The target was an archaeal protein annotated as containing a putative pyridoxamine 5'-phosphate oxidase domain. Its binding site spanned helix, strand and loop residues, and the binder was a nanobody. All structures and binding effects described here came from computation, and none was measured in an experiment.

Target sequence: MATSEIILEEAPYLNLTTKGRRTGLSRTVELWFAFEDGKLFFLAHENSNWWKDLGKTPRVEIEVGEILFEGTGNLIQEQLEHVFNLFRRKYGDDQVSRWYGGHRSNRRVVAVELGKVLGKRPSEKMRPIELAA

Starting nanobody: QVQLQESGGGSVQAGGSLKLSCAASGRTSGIYYMGWFRQAPGQDREFVATIERDGSANYADSVKGRFTISRDNAKNTGYLQMNSLKPEDTAVYYCAASLNPDPGGLSFFRYWGQGTQVTVSS

This is the structural model for those sequences.
Amino acid sequence: MATSEIILEEAPYLNLTTKGRRTGLSRTVELWFAFEDGKLFFLAHENSNWWKDLGKTPRVEIEVGEILFEGTGNLIQEQLEHVFNLFRRKYGDDQVSRWYGGHRSNRRVVAVELGKVLGKRPSEKMRPIELAA
Amino acid sequence: QVQLQESGGGSVQAGGSLKLSCAASGRTSGIYYMGWFRQAPGQDREFVATIERDGSANYADSVKGRFTISRDNAKNTGYLQMNSLKPEDTAVYYCAASLNPDPGGLSFFRYWGQGTQVTVSS
Repeated sequence: MATSEIILEEAPYLNLTTKGRRTGLSRTVELWFAFEDGKLFFLAHENSNWWKDLGKTPRVEIEVGEILFEGTGNLIQEQLEHVFNLFRRKYGDDQVSRWYGGHRSNRRVVAVELGKVLGKRPSEKMRPIELAA
Repeated sequence: QVQLQESGGGSVQAGGSLKLSCAASGRTSGIYYMGWFRQAPGQDREFVATIERDGSANYADSVKGRFTISRDNAKNTGYLQMNSLKPEDTAVYYCAASLNPDPGGLSFFRYWGQGTQVTVSS
């Protein structure tokens, strides 16, 4: 468990799998996230499908650092400013301003409570954020 | 998928202007972000500007006030107007596109053009 918390604290992104609300098919997106007190936090664009899908089917899967977790998602819009602060600490002010700074009101705040580990699998190392500094 | 083709590069004196274009083809209705990046010889690729489907734009500090990104969703074309050019703006400029409205790792800007050379002389 200490190893998984280090991965959750240090990984630059993760894969989130949701079930499509119209199709019922699984969809996987690669997302920035913050980790605090056993929870994952996300800043979804209001037009993204994944947070709407999560709203209908809260059970999700999280893959980070070769570990697959079960998770349960909730919309927590009241924590918007706290989660922005978490993102600023993790990614820096410049990156948060670059990708989130124009439309704070267009962000939806999602928390995922991590559940049981579903597995571990060999995968490629997670890579640094692709965007230029 | 999506294919991107840049045009409008060239040589210009310092203080001059250029306008780059990026024509998108293929499954263009899914493009959420268009962006411009640049790479000078021996340097890592660096962010220049990005624009969302709704016209919201962001810029690297080094180009703010001089460069303007825009897009025409009906023509599936993005643009970079570059004014007050400096020799340090010399680079190959790449257009990029993302189908995701949310930042992520390697898959965020999945589609890239071939690049167009911009050279700014003293």

CDR3 made much of the starting interface. Its D102 formed a salt bridge with target R107 and hydrogen bonds with target S48, W50 and the H45 backbone. Binder P103 and G104 held target W32, while binder Y33, T50, F108 and F109 gathered around target W99. This design served as the current lead at the outset.

Trial 1 combined N58D and D102H, and predicted affinity was far lower. Binder N58 had lain against target R98 and bonded to its backbone, and D102 had occupied the polar site at target R107. The variant could not be placed reliably, so its contacts were unknown. Losing the carboxylate at 102 was a plausible cause, although N58D may have contributed.

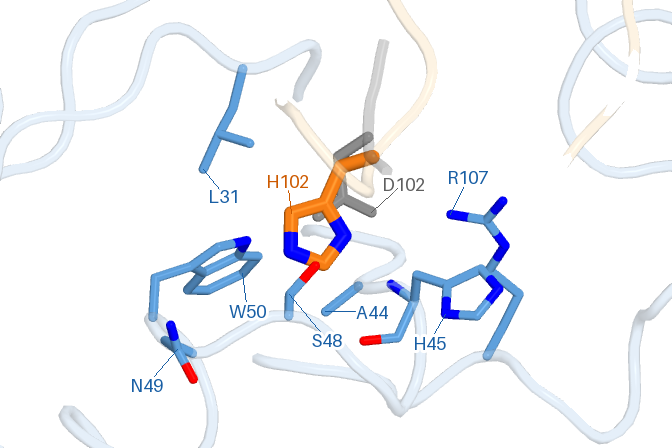
D102H is laid onto the earlier pose near target H45, S48, W50 and R107, with the old side chain gray, the new one orange and target residues blue. Each close-up shows one of several predicted models, with close polar atoms joined by dashes; the description keeps to bonds found in a majority of the models.

In trial 2, S29F, S56G and R110D were together predicted to be very harmful. Binder S29 and R110 had made no consistent contact, and S56 had only grazed target H103. No dependable binding mode emerged, an outcome that the old contacts did not explain.

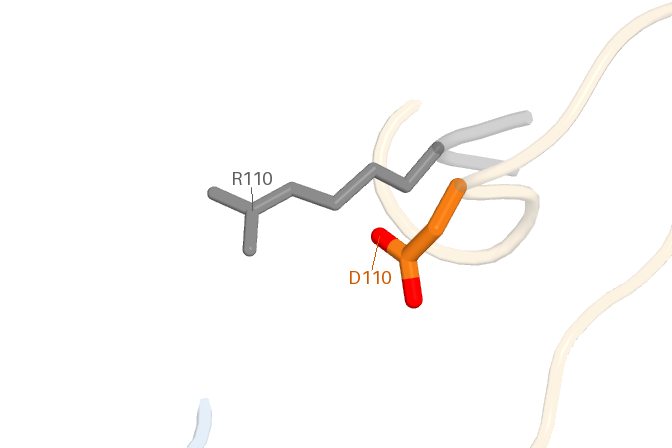
R110D is shown with no target residue near enough to be drawn.

Trial 3 introduced N58T, P103A and G105R, which lowered predicted affinity sharply. Binder P103 had nestled among target W32, W99 and Y100, and G105 had brushed target Y13, E30 and E130. The new arrangement was uncertain. Alanine may have covered the aromatic rings poorly, or arginine crowded the loop, but neither effect was separated from N58T.

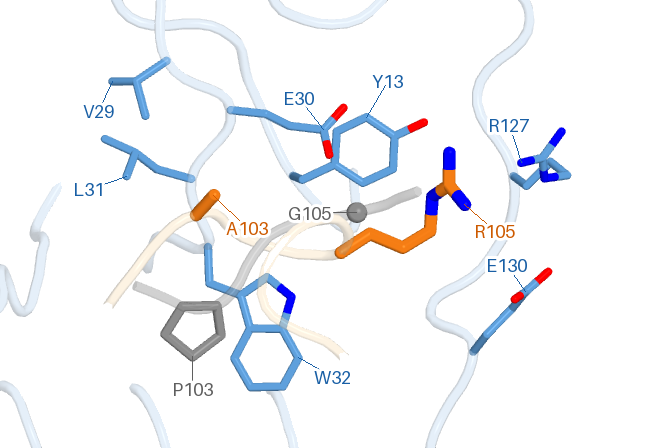
G105R and P103A are shown with target Y13, E30, W32 and E130.

With T50D, G104Y and F108I in trial 4, predicted affinity fell far below that of the current lead, still the starting design. Binder T50 and F108 had rested on target W99, and the G104 backbone had bonded to target W32. The variant had no trustworthy placement. A charge beside the W99 ring and bulk in place of glycine were both possible liabilities.

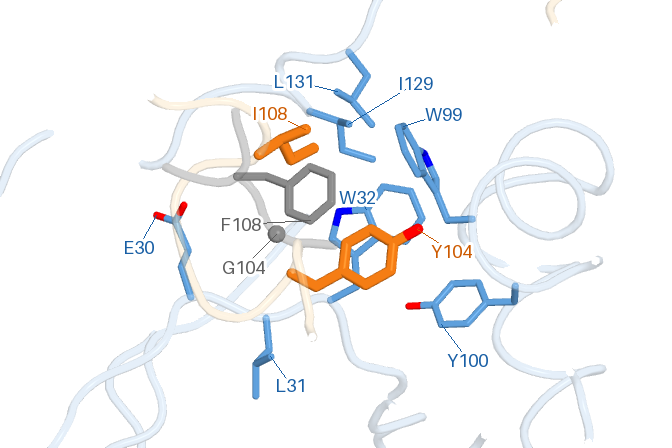
G104Y and F108I are overlaid on the earlier pose beside target E30, W32, W99 and Y100.

Trial 5 made N58W, L106P and S107N, a set predicted to be helpful, and this variant became the current lead. In CDR2, W58 gave up the bond to the target R98 backbone but lay across both S97 and R98. In CDR3, P106 kept contact with target R127 and exchanged E130 for Y13. Hydrogen bonds from binder position 107 to target E30 and from binder E52 to target H45 disappeared. New ring packing may have outweighed these losses, though no edit was tested alone.

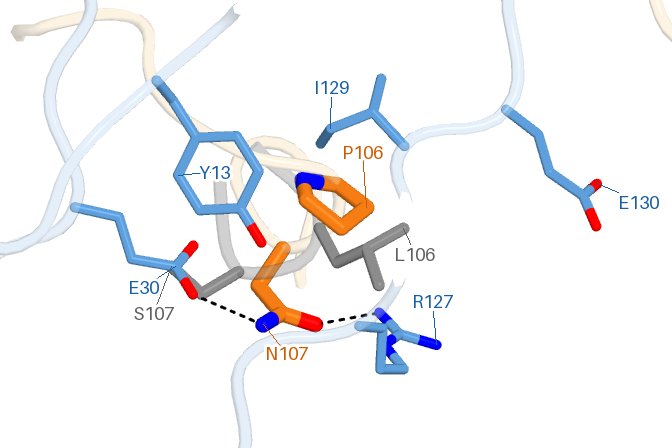
L106P and S107N are shown with target Y13, E30, R127 and E130.

Trial 6 paired E52D with P101L and left predicted affinity essentially unchanged. Binder D52 packed against and hydrogen-bonded to target H103, which E52 had scarcely reached. Binder L101 kept contact with target H45 and added N47, but lacked the backbone bond that P101 made to target R107 in the current lead. Gains and losses may have balanced, and the pair was not adopted.

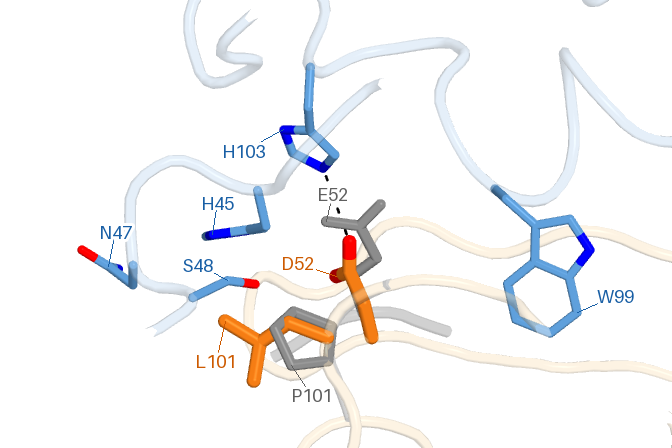
P101L and E52D are shown with target H45, N47 and H103.

D54S and D102W, in trial 7, were predicted to be strongly harmful. They removed the aspartate that bonded to target H103 and the one that engaged target S48, W50 and R107. No reliable complex resulted. As with histidine earlier, a ring at 102 probably could not substitute for a compact anion, although D54S confounded the comparison.

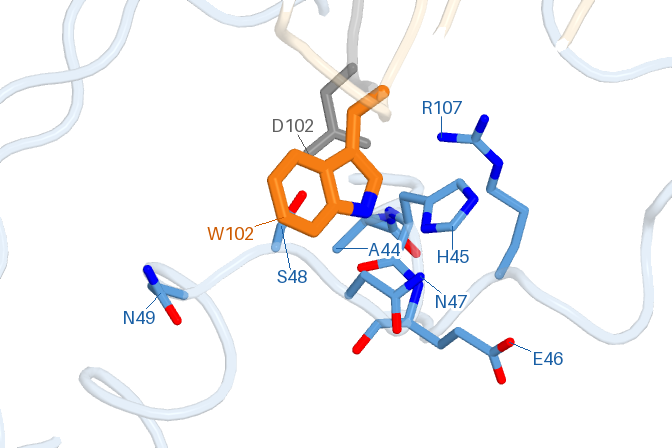
D102W is superimposed on the earlier pose among target A44, H45, S48 and R107.

Predicted affinity was higher after R53W, P101L and R110Q in trial 8, and all three edits were carried forward. Binder L101 again lay against target H45 and N47, whereas positions 53 and 110 had no persistent contact before or after. Elsewhere, binder N107 engaged target E30 and binder F47 reached target L131, while binder F109 left target W99. Because P101L had also belonged to a neutral pair, the gain could not be assigned to leucine alone.

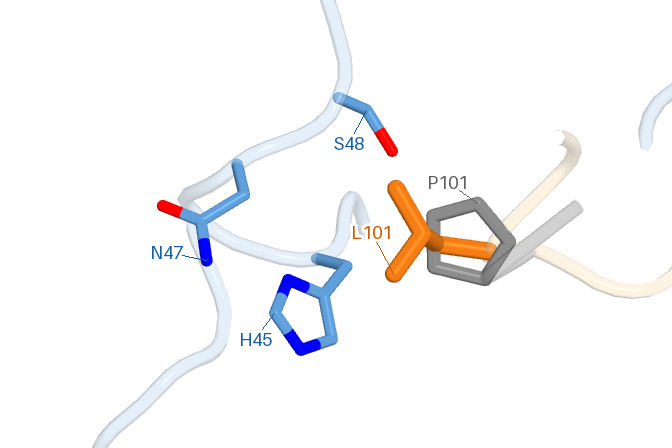
P101L is shown beside target H45, N47 and S48.

Trial 9 tested W58V and F108Y, giving lower predicted affinity than the current lead. The nanobody shifted, with V58 touching target G101 instead of R98, and Y108 keeping target W99 but losing I129. Binder Y33 also left W99 as F109 returned to it, and the backbone bond to target W32 passed from binder G104 to G105. Valine may have been too small to cover the long R98 side chain, though the added hydroxyl at 108 could also have mattered.

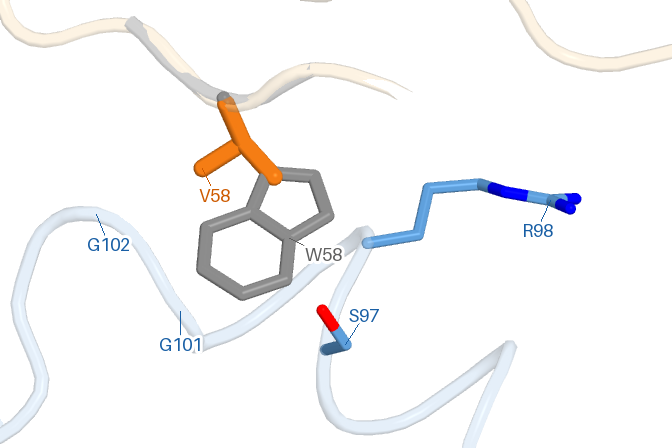
W58V is shown near target S97, R98 and G101, with the old binder laid onto the new pose.

In trial 10, the reversions W53R, L101P and N107S were predicted to be harmful. Binder P101 lost target N47 while regaining S48 and the backbone bond to R107, and position 53 stayed out of contact. Binder S107 only skimmed target E30, to which N107 had been hydrogen-bonded. That loss may have contributed, as may a new close approach between the like charges of binder D61 and target D94.

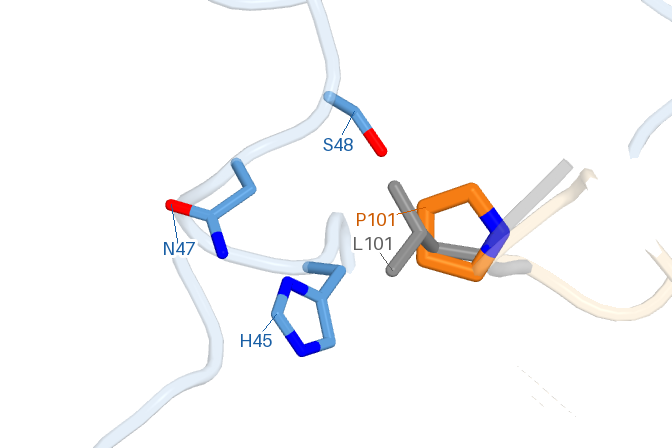
L101P is shown beside target H45, N47 and S48.

Trial 11 brought L99E and F109L into CDR3 and raised predicted affinity, making this variant the current lead. Binder L109 packed against target W99, which F109 had ceased to do, while position 99 had no regular partner in either form. The nanobody repositioned, so that its Y33 bonded to target R107 and the W99 backbone, and its T50 met target R98. Some contacts, including that with target L131, were lost. A closer fit around W99 was a reasonable explanation for the pair's effect.

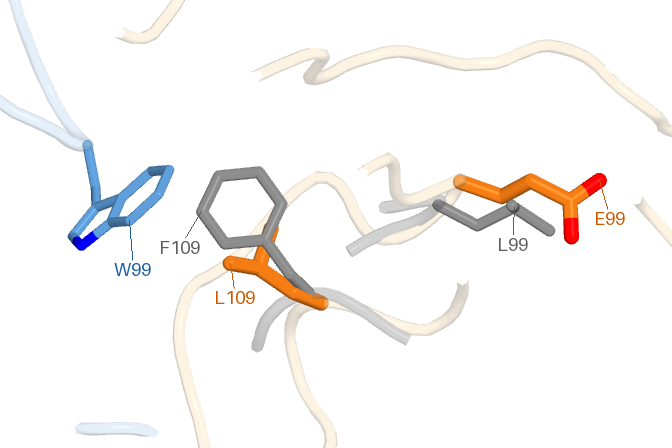
F109L and L99E are shown with target W99, with the old binder laid onto the new pose.

Y33R, G104D and G105P gave much lower predicted affinity in trial 12. Binder Y33 had linked target W99 and R107, G104 had bonded to target W32, and G105 had lightly touched target Y13 and E30. The new contacts could not be established. Arginine near target R107 and aspartate near target E30 might each have been repelled, and proline might have constrained the turn.

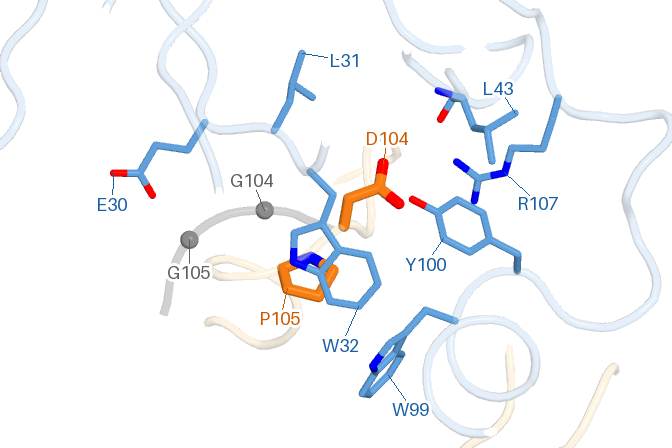
G104D and G105P are overlaid on the earlier pose with target E30, W32, W99 and R107.

Trial 13, comprising P103I, G104E and P106F, was predicted to be severely harmful. Binder P103 and G104 had both bonded to target W32 through their backbones, and P106 had rested on target Y13. The variant's orientation was unresolved. Replacing two prolines and a glycine probably altered the loop shape on which those contacts depended.

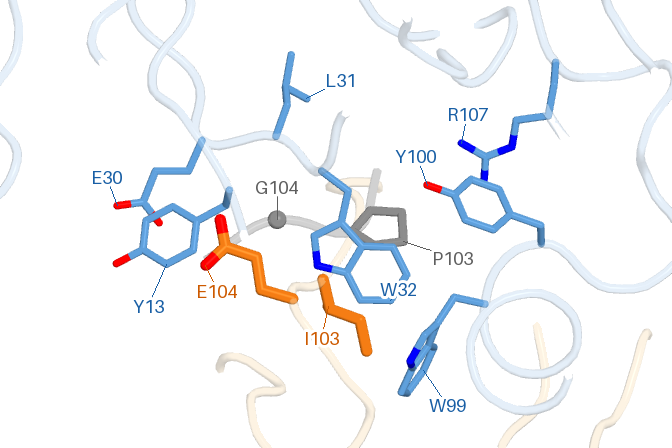
G104E and P103I are placed on the earlier pose near target E30, W32, W99 and Y100.

In trial 14, W58L and G104W reduced predicted affinity greatly. Binder L58 made only glancing contact with target S97 and R98, which tryptophan had covered. Binder W104 pressed against target E30 and L31, but the backbone bonds from both 103 and 104 to target W32 vanished, as did the bond from binder Y33 to target W99. Bulk at 104 may have pried the loop away, with thinner packing at 58 adding to the cost.

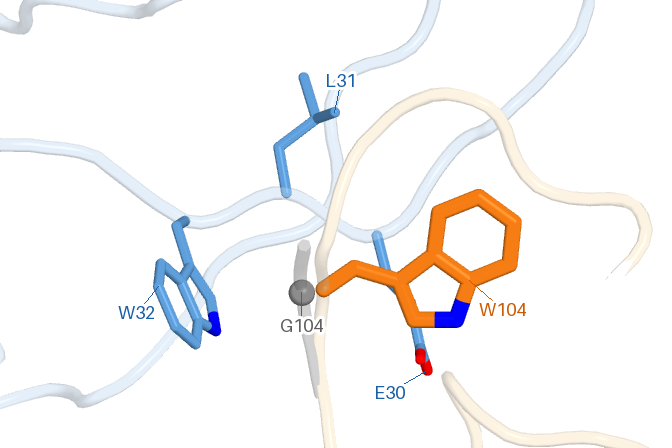
G104W is shown with target E30, L31 and W32.

Trial 15 applied W58K, D102G and L109G, and predicted affinity dropped steeply. The replaced side chains had served, respectively, target S97 and R98, the polar site at target R107, and target W99. No credible placement remained, perhaps because several parts of the interface were disturbed at once.

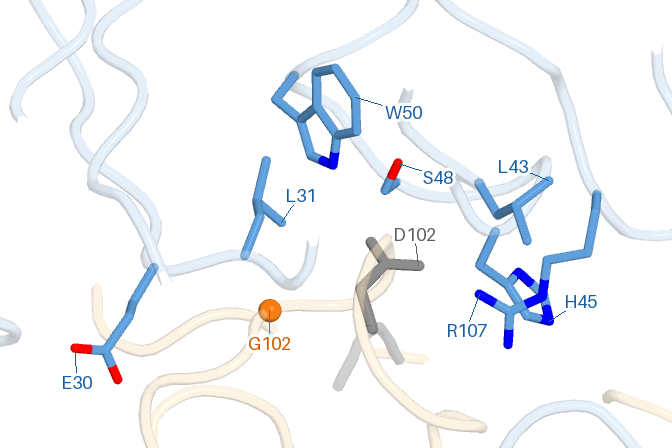
D102G is shown with target H45, S48, W50 and R107.

The best design overall came from trial 11, with predicted affinity far higher than at the start. It carried R53W, N58W, L99E, P101L, L106P, S107N, F109L and R110Q.

Final nanobody: QVQLQESGGGSVQAGGSLKLSCAASGRTSGIYYMGWFRQAPGQDREFVATIEWDGSAWYADSVKGRFTISRDNAKNTGYLQMNSLKPEDTAVYYCAASENLDPGGPNFLQYWGQGTQVTVSS

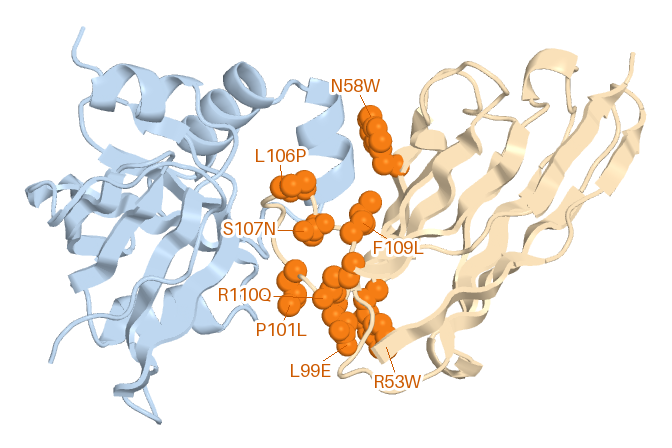
The final complex is shown with the target pale blue, the binder pale orange and side chains that differ from the start as orange spheres.

Taken together, the predictions favored a CDR3 with aspartate at 102 for target S48, W50 and R107, proline at 103 among the target's aromatic rings, and glycine at 104 for a close backbone approach to target W32. Around this core they favored hydrophobic cover of target W99 by binder Y33, F108 and L109, and a broad aromatic side chain at 58 over target S97 and R98. Binder L101 against target H45 and N47, P106 against target Y13, and the polar D54 and S56 at target H103 extended the interface. The changes to avoid were removal of the carboxylate at 102, larger side chains at 104 or 105, and smaller substitutes for tryptophan at 58. Because every trial combined edits, each of these positional preferences remained an inference.